A tryptophan sits on an exposed strand of this target, between arginines and greasy side chains, so a binder here has to satisfy both charge and oil. The target is a DUF922 domain-containing protein from unclassified Gilvimarinus, and the binder is a minibinder of 73 residues. Everything said here about structure and binding is inferred by computation, not observed in an experiment.

Target sequence: MSIFCSAKKTCAPHLLMMLTVGFSCLAQALDFSVEREDNVEESIDYIYYEIEDPALTGQSLKQSLDAATPVVKAGVKRHGENRWLIRWQSTTQQQESSCKVTDVSVTLNATVLLPELSASEPEIQSTFNDYVAALQEYLLLHYVVALQAANKIELAILNLPPASDCKVLEQQADEKARAIVKEHREKGQSLDAMTDYGVKQGVVLEGTN
Starting binder sequence: MDEEELAELFASEFNEDPKYIRFALKNFMEKEGITADDIYKKYKEFKAEFSVENVAFDGDSAYFYAFLHYLKQ

In silico complex, binder last:
């Protein structure tokens, strides 16, 4: 999340002028969207699993990954995973015969599982690093889907019409949030299906490596 | 309780793959400098306090991930 390429800085150091970036105006035109990220607390954690060095075992890189990974999707071993949960809390206020939402807090927690290798041969390490970079980028698309859900939940609850009873309003908030999560679970499943779990985005090991 | 016993407990309690649990525990113990006993004490607190109200997951229940985030607090 960022707002300020060069903008935060009183200007602009001389360096900004030397970059000849005619894009400064475009960046300024987009600054308003940043407020949404302030309304959702995000936390992403990485968990790594070690794989055996192919040079030491005689296995291919794919075999080392398949042997170590705990991830199986549709009967196929995958080498990474993004898991997430969303928590929401609303603040309500009763005034006479009307209850309304006055504040919403949403937290997105994600955990990304990735392999880790310290290879003895530079070519193997380079191939692994490229593969994991592509895998990580793909898994972060799932994070974006989750963040979209979290942002949508915050707005949907904040925009609930007033009700006569705060408990009814809280139940409506719960229903909205769970429906949005279900929608975004389906978006994540569609992402996997349409991309073959990122293979179409470059999550592939060429040859038998 | 040692790390292996803790992993088997969590695999059963959270319905998660034991390999995944062991990787996660190793990562958190190393990163946070805490012991398996510390995690077990936190697990007992979590089990007593955790509520499914106002929480939803990306798939079937994934309380282990909720617990991992509880550990960081």
């Amino acid at each position: 999340m960022s707002i300020f390429c060069s903008a935060k800085k009183t200007c602009a150091p001389h360096l900004l002028m030397m970059l000849t970036v005619g894009f400064s105006c475009l960046a300024q035109a987009l600054d308003f969207s940043v407020e949404r990220e302030d309304n959702v607390e995000e936390s992403i954690d990485y968990i790594y699993y070690e794989i055996e060095d192919p040079a030491l075992t005689g296995q291919s890189l794919k075999q080392s990954l398949d042997a170590a990974t705990p991830v199986v999707k549709a009967g196929v071993k995958r080498h990474g995973e993004n898991r997430w949960l969303i928590r929401w809390q609303s603040t309500t206020q009763q005034q006479e015969s009307s209850c309304k939402v006055t504040d919403v807090s949403v937290t997105l927690n994600a955990t990304v599982l990735l392999p880790e290798l310290s290879a003895s041969e530079p070519e193997i390490q380079s191939t692994f690093n490229d593969y994991v970079a592509a895998l990580q980028e793909y898994l972060l698309l799932h994070y974006v889907v989750a963040l979209q859900a979290a942002n949508k939940i915050e707005l949907a609850i904040l925009n609930l019409p007033p009700a006569s009873d705060c408990k009814v309003l809280e139940q409506q908030a719960d229903e909205k949030a769970r429906a949005i999560v279900k929608e975004h679970r389906e978006k994540g499943q569609s992402l996997d299906a349409m991309t073959d779990y990122g293979v179409k985005q470059g999550v592939v090991l060429e040859g038998t490596n | 309780m040692d790390e292996e016993e803790l992993a088997e407990l969590f695999a059963s309690e959270f319905n998660e793959d034991p390999k995944y649990i062991r990787f996660a525990l190793k990562n958190f113990m190393e990163k946070e400098g805490i012991t398996a006993d510390d995690i077990y004490k936190k697990y007992k607190e979590f089990k007593a306090e955790f509520s499914v109200e106002n929480v939803a997951f990306d798939g079937d229940s994934a309380y282990f991930y909720a617990f991992l985030h509880y550990l960081k607090q």

The tryptophan is Trp88. In the starting design, binder residues 54 to 58 run alongside the target strand that holds it, pairing backbone to backbone with Trp88, Ile86 and Trp84. A binder helix around Tyr20 covers Ile47, Pro70 and Leu113, while a second helix, carrying Tyr65, His69 and Lys72, reaches Arg83, Asn109 and Asp45. Each trial below starts from the best design so far, called the reference.

Trial 1 combines two mutations, Asp17His and Val55Ile. Asp17, in a binder loop, rests against the target's Pro70. Val55, on the binder's strand, lies against Arg87, and its backbone hydrogen-bonds to Arg178. The Asp17His/Val55Ile variant's predicted affinity for the target increases, so it becomes the reference. His17 still touches Pro70, while Ile55 keeps its earlier contacts and adds Leu85. The larger greasy side chain probably covers more of the nonpolar surface, though the two mutations are not separated.

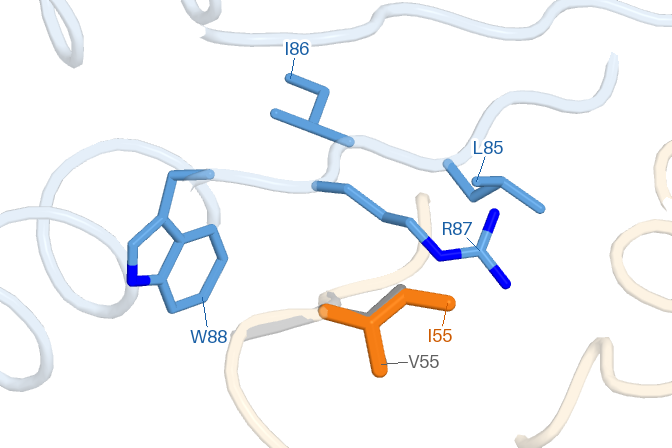
Close-up of Val55Ile, with the old side chain gray, the new one orange, and the target's Leu85, Ile86, Arg87 and Trp88 in blue. These views use one predicted model apiece and draw its polar contacts as dashes; the text follows the consensus of the predictions, so the two can differ.

Trial 2 combines Asp58Glu and Ala66Val. Asp58 forms a salt bridge with the target's Arg83, and both its backbone and its side chain hydrogen-bond to the backbone of Trp84. Ala66, on the last binder helix, only grazes Leu85 and Arg87. It is the Asp58Glu/Ala66Val variant whose binding to the target is assessed here, and that binding is predicted to be far weaker than the reference's. The reference stays. Glu58 keeps the backbone pairing with Trp84 but loses the salt bridge, while Val66 now rests on Leu85. The longer acid may simply fit this tight spot badly, although Val66 could share the blame.

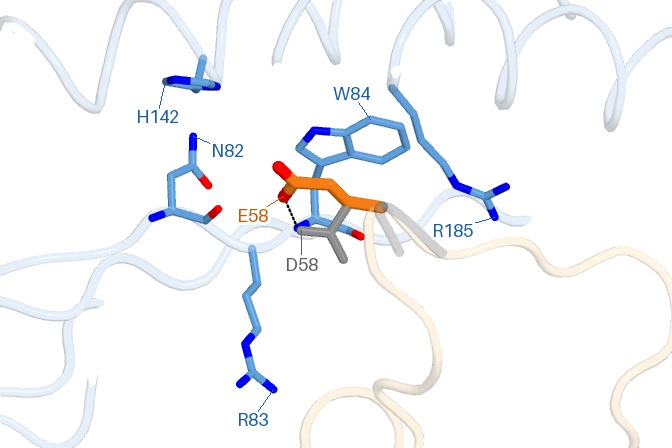
Close-up of Asp58Glu beside the target's Arg83, Trp84 and Arg185.

Trial 3 is a single mutation, Ala24Asp. Ala24 sits on the helix that covers the greasy patch, just brushing the target's Ile47. The Ala24Asp variant's engagement with the target likely fades, and by a wide margin; the reference is unchanged. Asp24 does gain a salt bridge with Arg83, but Tyr20 loses its contact with Leu113 and Asn27 its contact with Ile47. A charged group next to nonpolar Ile47 is probably costly enough to outweigh the new salt bridge.

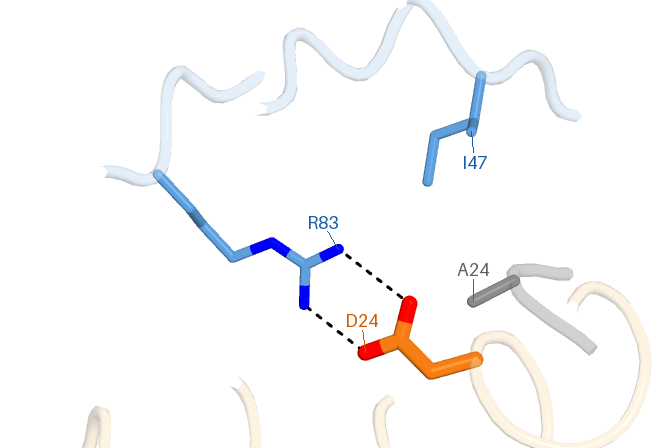
Close-up of Ala24Asp, with the target's Ile47 and Arg83.

Trial 4 combines Asn54Pro and Phe57Thr, both on the segment that runs along the target strand. Asn54 pairs with Trp88 through its backbone and also hydrogen-bonds to it through its side chain. Phe57 covers Leu85, and its backbone hydrogen-bonds to Arg185. Predicted effect: Asn54Pro with Phe57Thr in the binder — weakens binding to the target severely. The reference stays. The model no longer settles on where the binder sits, so there are no new contacts to interpret. Losing the large aromatic ring of Phe57 is one plausible cause, but the pair cannot be untangled here.

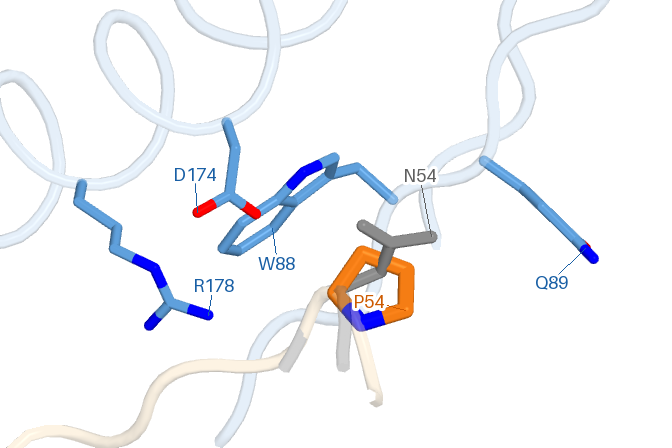
Close-up of Asn54Pro, near the target's Trp88, Gln89, Asp174 and Arg178.

Trial 5 combines His17Arg and Phe23Val. His17 rests on Pro70, and Phe23, on the helix, lies against Tyr49 and Pro70. The His17Arg/Phe23Val variant's affinity for the target is predicted to increase, and it becomes the new reference. Arg17 forms a salt bridge with the target's Glu81 and hydrogen-bonds to the backbone of Pro70, despite having Arg83 close by. Val23 keeps only Tyr49. Asp58 also loses its salt bridge with Arg83. The new pairing of opposite charges at Glu81 is the likeliest benefit, though Phe23Val may contribute.

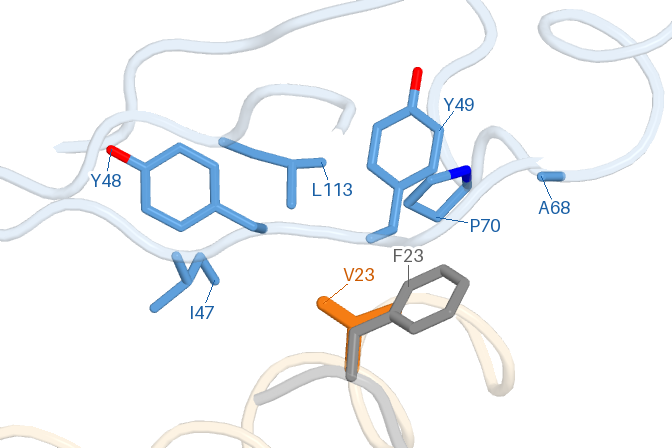
Close-up of Phe23Val, surrounded by the target's Ile47, Tyr48, Tyr49, Pro70 and Leu113.

Trial 6 combines Glu16Lys and Ala24Ser. Glu16, in the loop before the helix, forms a salt bridge with Arg83; Ala24 grazes Ile47. It is the Glu16Lys/Ala24Ser variant whose binding is assessed here, and that binding is modelled as far weaker than the reference's. The reference stays. Lys16 now sits near Arg83 with the same charge, Arg17 loses its salt bridge with Glu81, and Ser24 touches no more than Ala24 did. Repulsion between Lys16 and Arg83 is the simplest explanation, with the effect of Ala24Ser left open.

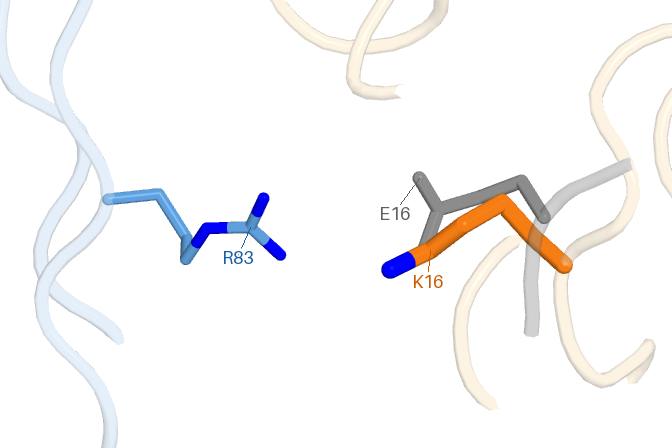
Close-up of Glu16Lys facing the target's Arg83.

Trial 7 is Ile55Lys alone. Ile55 covers Leu85 and Arg87, and its backbone hydrogen-bonds to Arg178. The Ile55Lys variant's engagement with the target likely fades sharply, and the reference holds. Lys55 keeps the backbone bond but gives up both side-chain contacts. Nearby, Asn54 loses its backbone pairing with Trp88, and Val52 its bond to Arg178. Swapping a greasy side chain for a positive one, close to the target's own arginines, probably explains the drop.

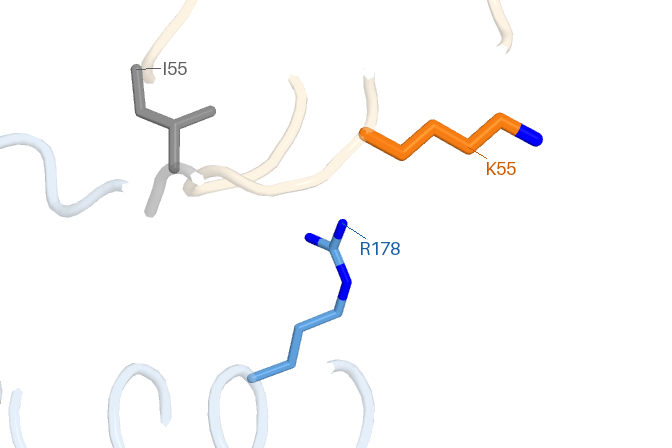
Close-up of Ile55Lys near the target's Arg178, with the old binder laid onto the new pose.

Trial 8 returns to Asn54Pro and Phe57Thr, now on a reference carrying Arg17 and Val23. The old residues play the same parts: Asn54 at Trp88, Phe57 over Leu85. Predicted effect: Asn54Pro with Phe57Thr in the binder — weakens binding to the target. The reference stays. This time the pose holds, and both new residues keep most of the old contacts. Pro54 cannot supply the side-chain hydrogen bond to Trp88, and Thr57 is smaller and more polar than Phe57, so either change may contribute.

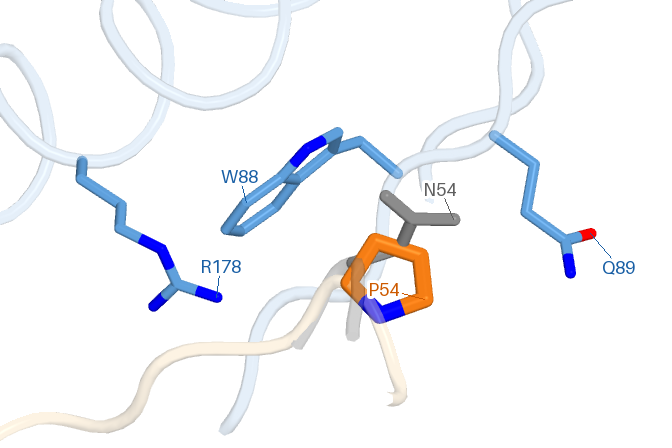
Close-up of Asn54Pro on the later reference, with the target's Trp88, Gln89 and Arg178.

Trial 9 combines Lys26Arg and Asn54Tyr. Lys26 grazes the target's Glu50 from the helix, and Asn54 is bonded to Trp88 as before. The Lys26Arg/Asn54Tyr variant's affinity for the target is predicted to be about the same, so the reference is kept. Tyr54 retains the backbone pairing and the contact with Trp88 but not the side-chain hydrogen bond, and Arg26 finds no lasting partner. Aromatic contact between Tyr54 and Trp88 may make up for the missing bond.

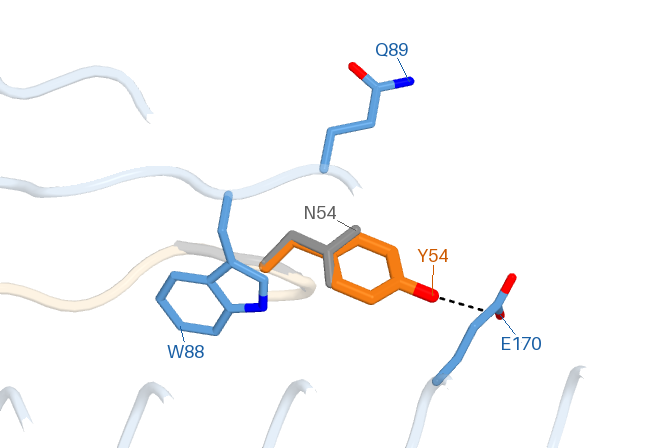
Close-up of Asn54Tyr against the target's Trp88 and Gln89.

Trial 10 is Lys19Glu alone. Lys19, on the helix, hydrogen-bonds to the backbone of Ala67 and lies against Pro70, with the target's Lys77 not far away. It is the Lys19Glu variant whose binding is assessed here, and that binding is expected to be on par with the reference's, which stays in place. Glu19 keeps Pro70 but loses the bond to Ala67. Meanwhile Asp58 regains its salt bridge with Arg83. Gains and losses may roughly cancel, which suggests that the charge at position 19 matters little.

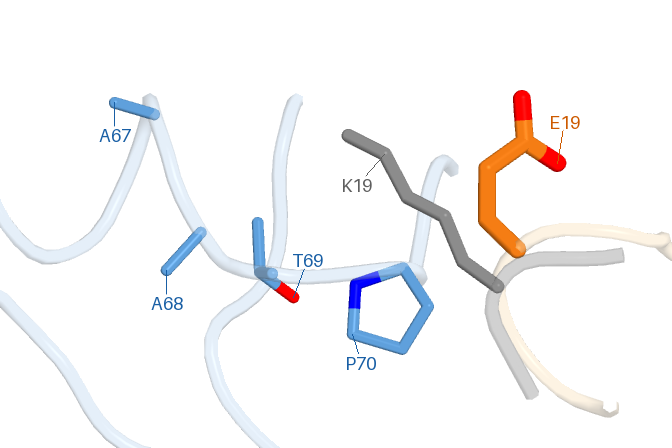
Close-up of Lys19Glu, with the target's Ala67, Ala68, Thr69 and Pro70.

Trial 11 combines Glu53Leu and Asp58Glu. Glu53, in a loop, merely brushes Arg178. Asp58 is bonded to the backbone of Trp84 and touches Arg83. The Glu53Leu/Asp58Glu variant's engagement with the target likely fades, again by a wide margin, and the reference is unchanged. The model cannot place this binder reliably, so contacts explain nothing directly. The extra length of Glu58 is a suspect, as in trial 2, but Leu53 is not cleared.

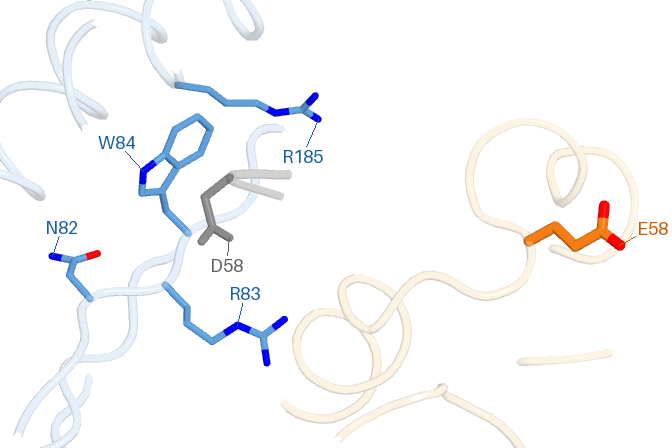
Close-up of Asp58Glu laid onto the earlier design's pose, with the target's Arg83, Trp84 and Arg185.

Trial 12 is Ala62Asp alone. Ala62, in a loop, lies at the edge of Arg83 and hardly meets it. Predicted effect: Ala62Asp in the binder — strengthens binding to the target. It becomes the reference. Asp62 forms a salt bridge with Arg83, and the side chain of Asn54 gains a hydrogen bond to the backbone of Trp88. An acid beside an arginine is the likely reason for the gain.

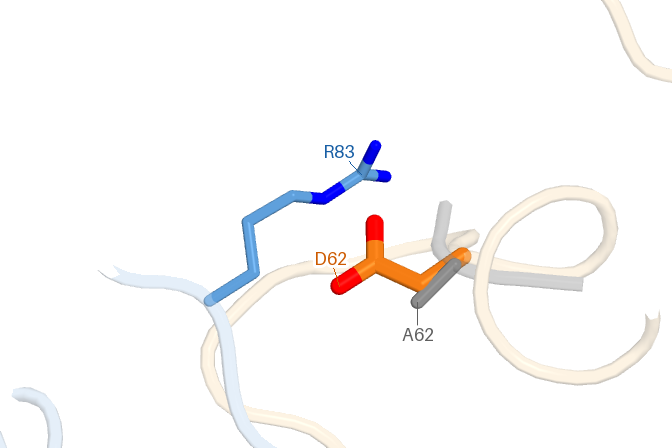
Close-up of Ala62Asp reaching the target's Arg83.

Trial 13 combines Asp58Gly and His69Gln. Asp58 bonds to Trp84 through both backbone and side chain, while His69 hydrogen-bonds to Asn109 and rests on Leu85. The Asp58Gly/His69Gln variant's affinity for the target is predicted to be maintained, and the reference stays. Gly58 keeps only the backbone pairing, and Gln69 keeps its packing but not its hydrogen bond. The backbone at position 58 may therefore matter more than the acid, and a smaller residue fits where a longer one may not.

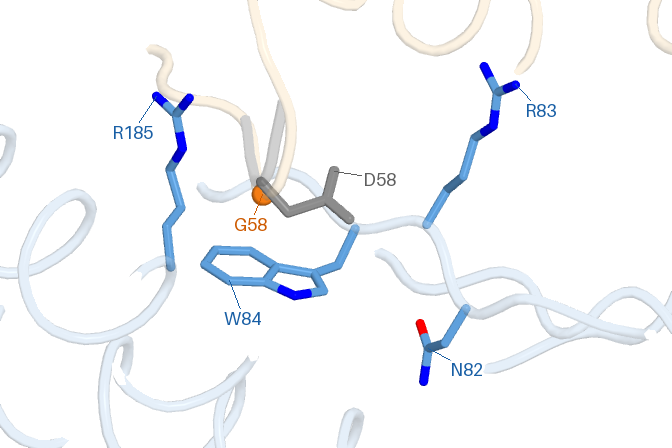
Close-up of Asp58Gly beside the target's Asn82, Arg83, Trp84 and Arg185.

Trial 14 combines Ala24Asp and Phe57Thr. Ala24 again brushes Ile47, and Phe57 covers Leu85. It is the Ala24Asp/Phe57Thr variant whose binding is assessed here, and that binding is predicted to be weaker than the reference's. The reference stays. Asp24 gains a salt bridge with Arg83, but Glu16 loses its own, so one acid merely replaces another. Thr57 still touches Leu85, with less greasy surface to offer.

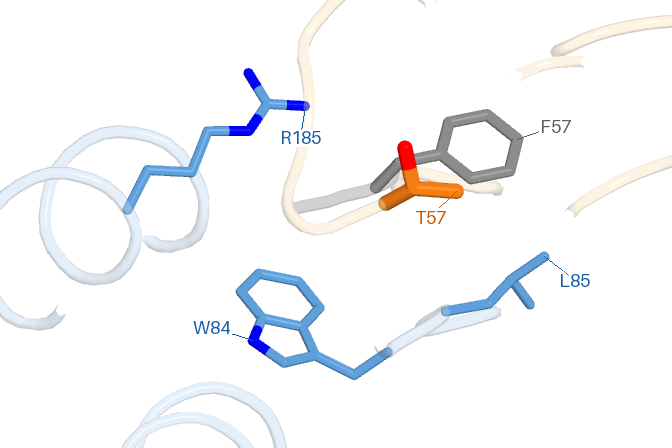
Close-up of Phe57Thr at the target's Trp84, Leu85 and Arg185.

Trial 15 is Arg17Glu alone. Arg17 forms the salt bridge with Glu81 and the hydrogen bond to the backbone of Pro70. The Arg17Glu variant's engagement with the target likely fades, and the reference is kept. Glu17 finds no stable partner, though Tyr65 picks up a contact with Ala110. Placing a negative charge near Glu81 probably turns attraction into repulsion.

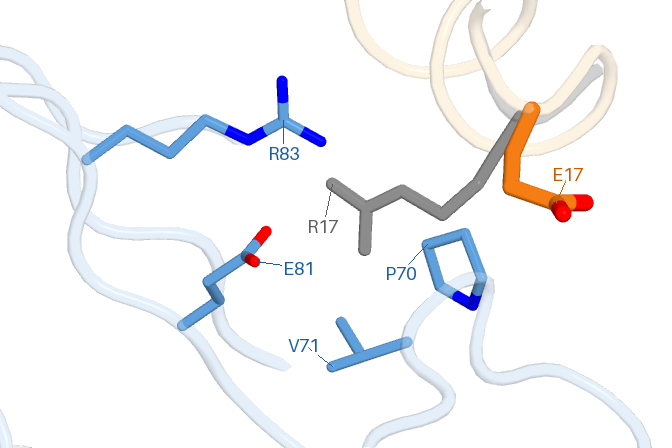
Close-up of Arg17Glu, with the target's Pro70, Val71, Glu81 and Arg83.

Trial 16 is Ala56Met alone. Ala56 pairs with the backbone of Ile86 and nestles against Trp88 and Val181. Predicted effect: Ala56Met in the binder — leaves binding to the target as is. The reference stays. Met56 keeps all of this and also touches Arg178 and Lys182. Those neighbors are charged, so extra greasy contact with them may be worth little.

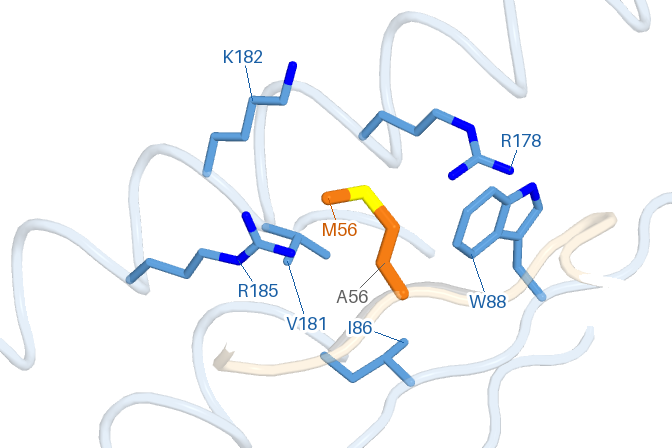
Close-up of Ala56Met, with the target's Ile86, Trp88, Arg178, Val181 and Lys182.

The best design overall is therefore the reference set in trial 12. It differs from the start by Asp17Arg, Phe23Val, Val55Ile and Ala62Asp, and its predicted binding is far stronger than the starting design's.

Final binder sequence: MDEEELAELFASEFNERPKYIRVALKNFMEKEGITADDIYKKYKEFKAEFSVENIAFDGDSDYFYAFLHYLKQ

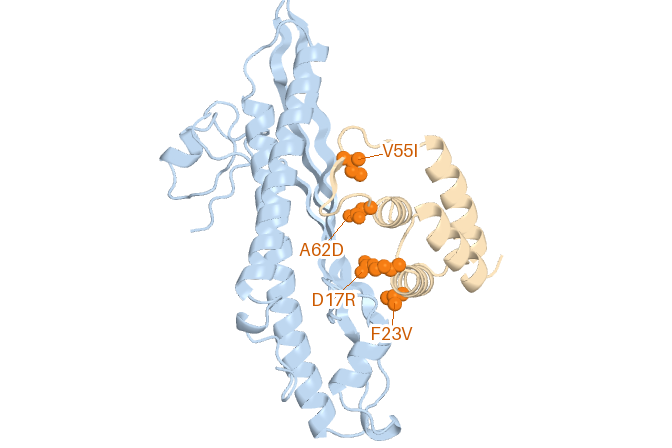
The whole final complex, with the target pale blue, the binder pale orange, and the side chains that differ from the start shown as orange spheres.

What does this target want from a binder? The predictions favor a strand that pairs with the target from Trp84 to Trp88, with greasy side chains facing Leu85. Position 55 suits isoleucine and rejects lysine. Position 57 seems to want phenylalanine, since every variant with threonine there does worse, though always with a second mutation. At 58, aspartate works and glycine appears tolerated, while glutamate is best avoided; both glutamate trials carried a partner mutation. Position 54 accepts tyrosine, but proline is doubtful.

Charge needs to be matched residue by residue. Arg83 favors an acid at position 62 and probably at 16, whereas Glu81 favors arginine at 17 and disfavors glutamate. An acid at 24 is a poor way to reach Arg83, because that position faces Ile47 and is best left as a small alanine. Positions 19 and 56 look forgiving, so they offer room for change but little predicted gain.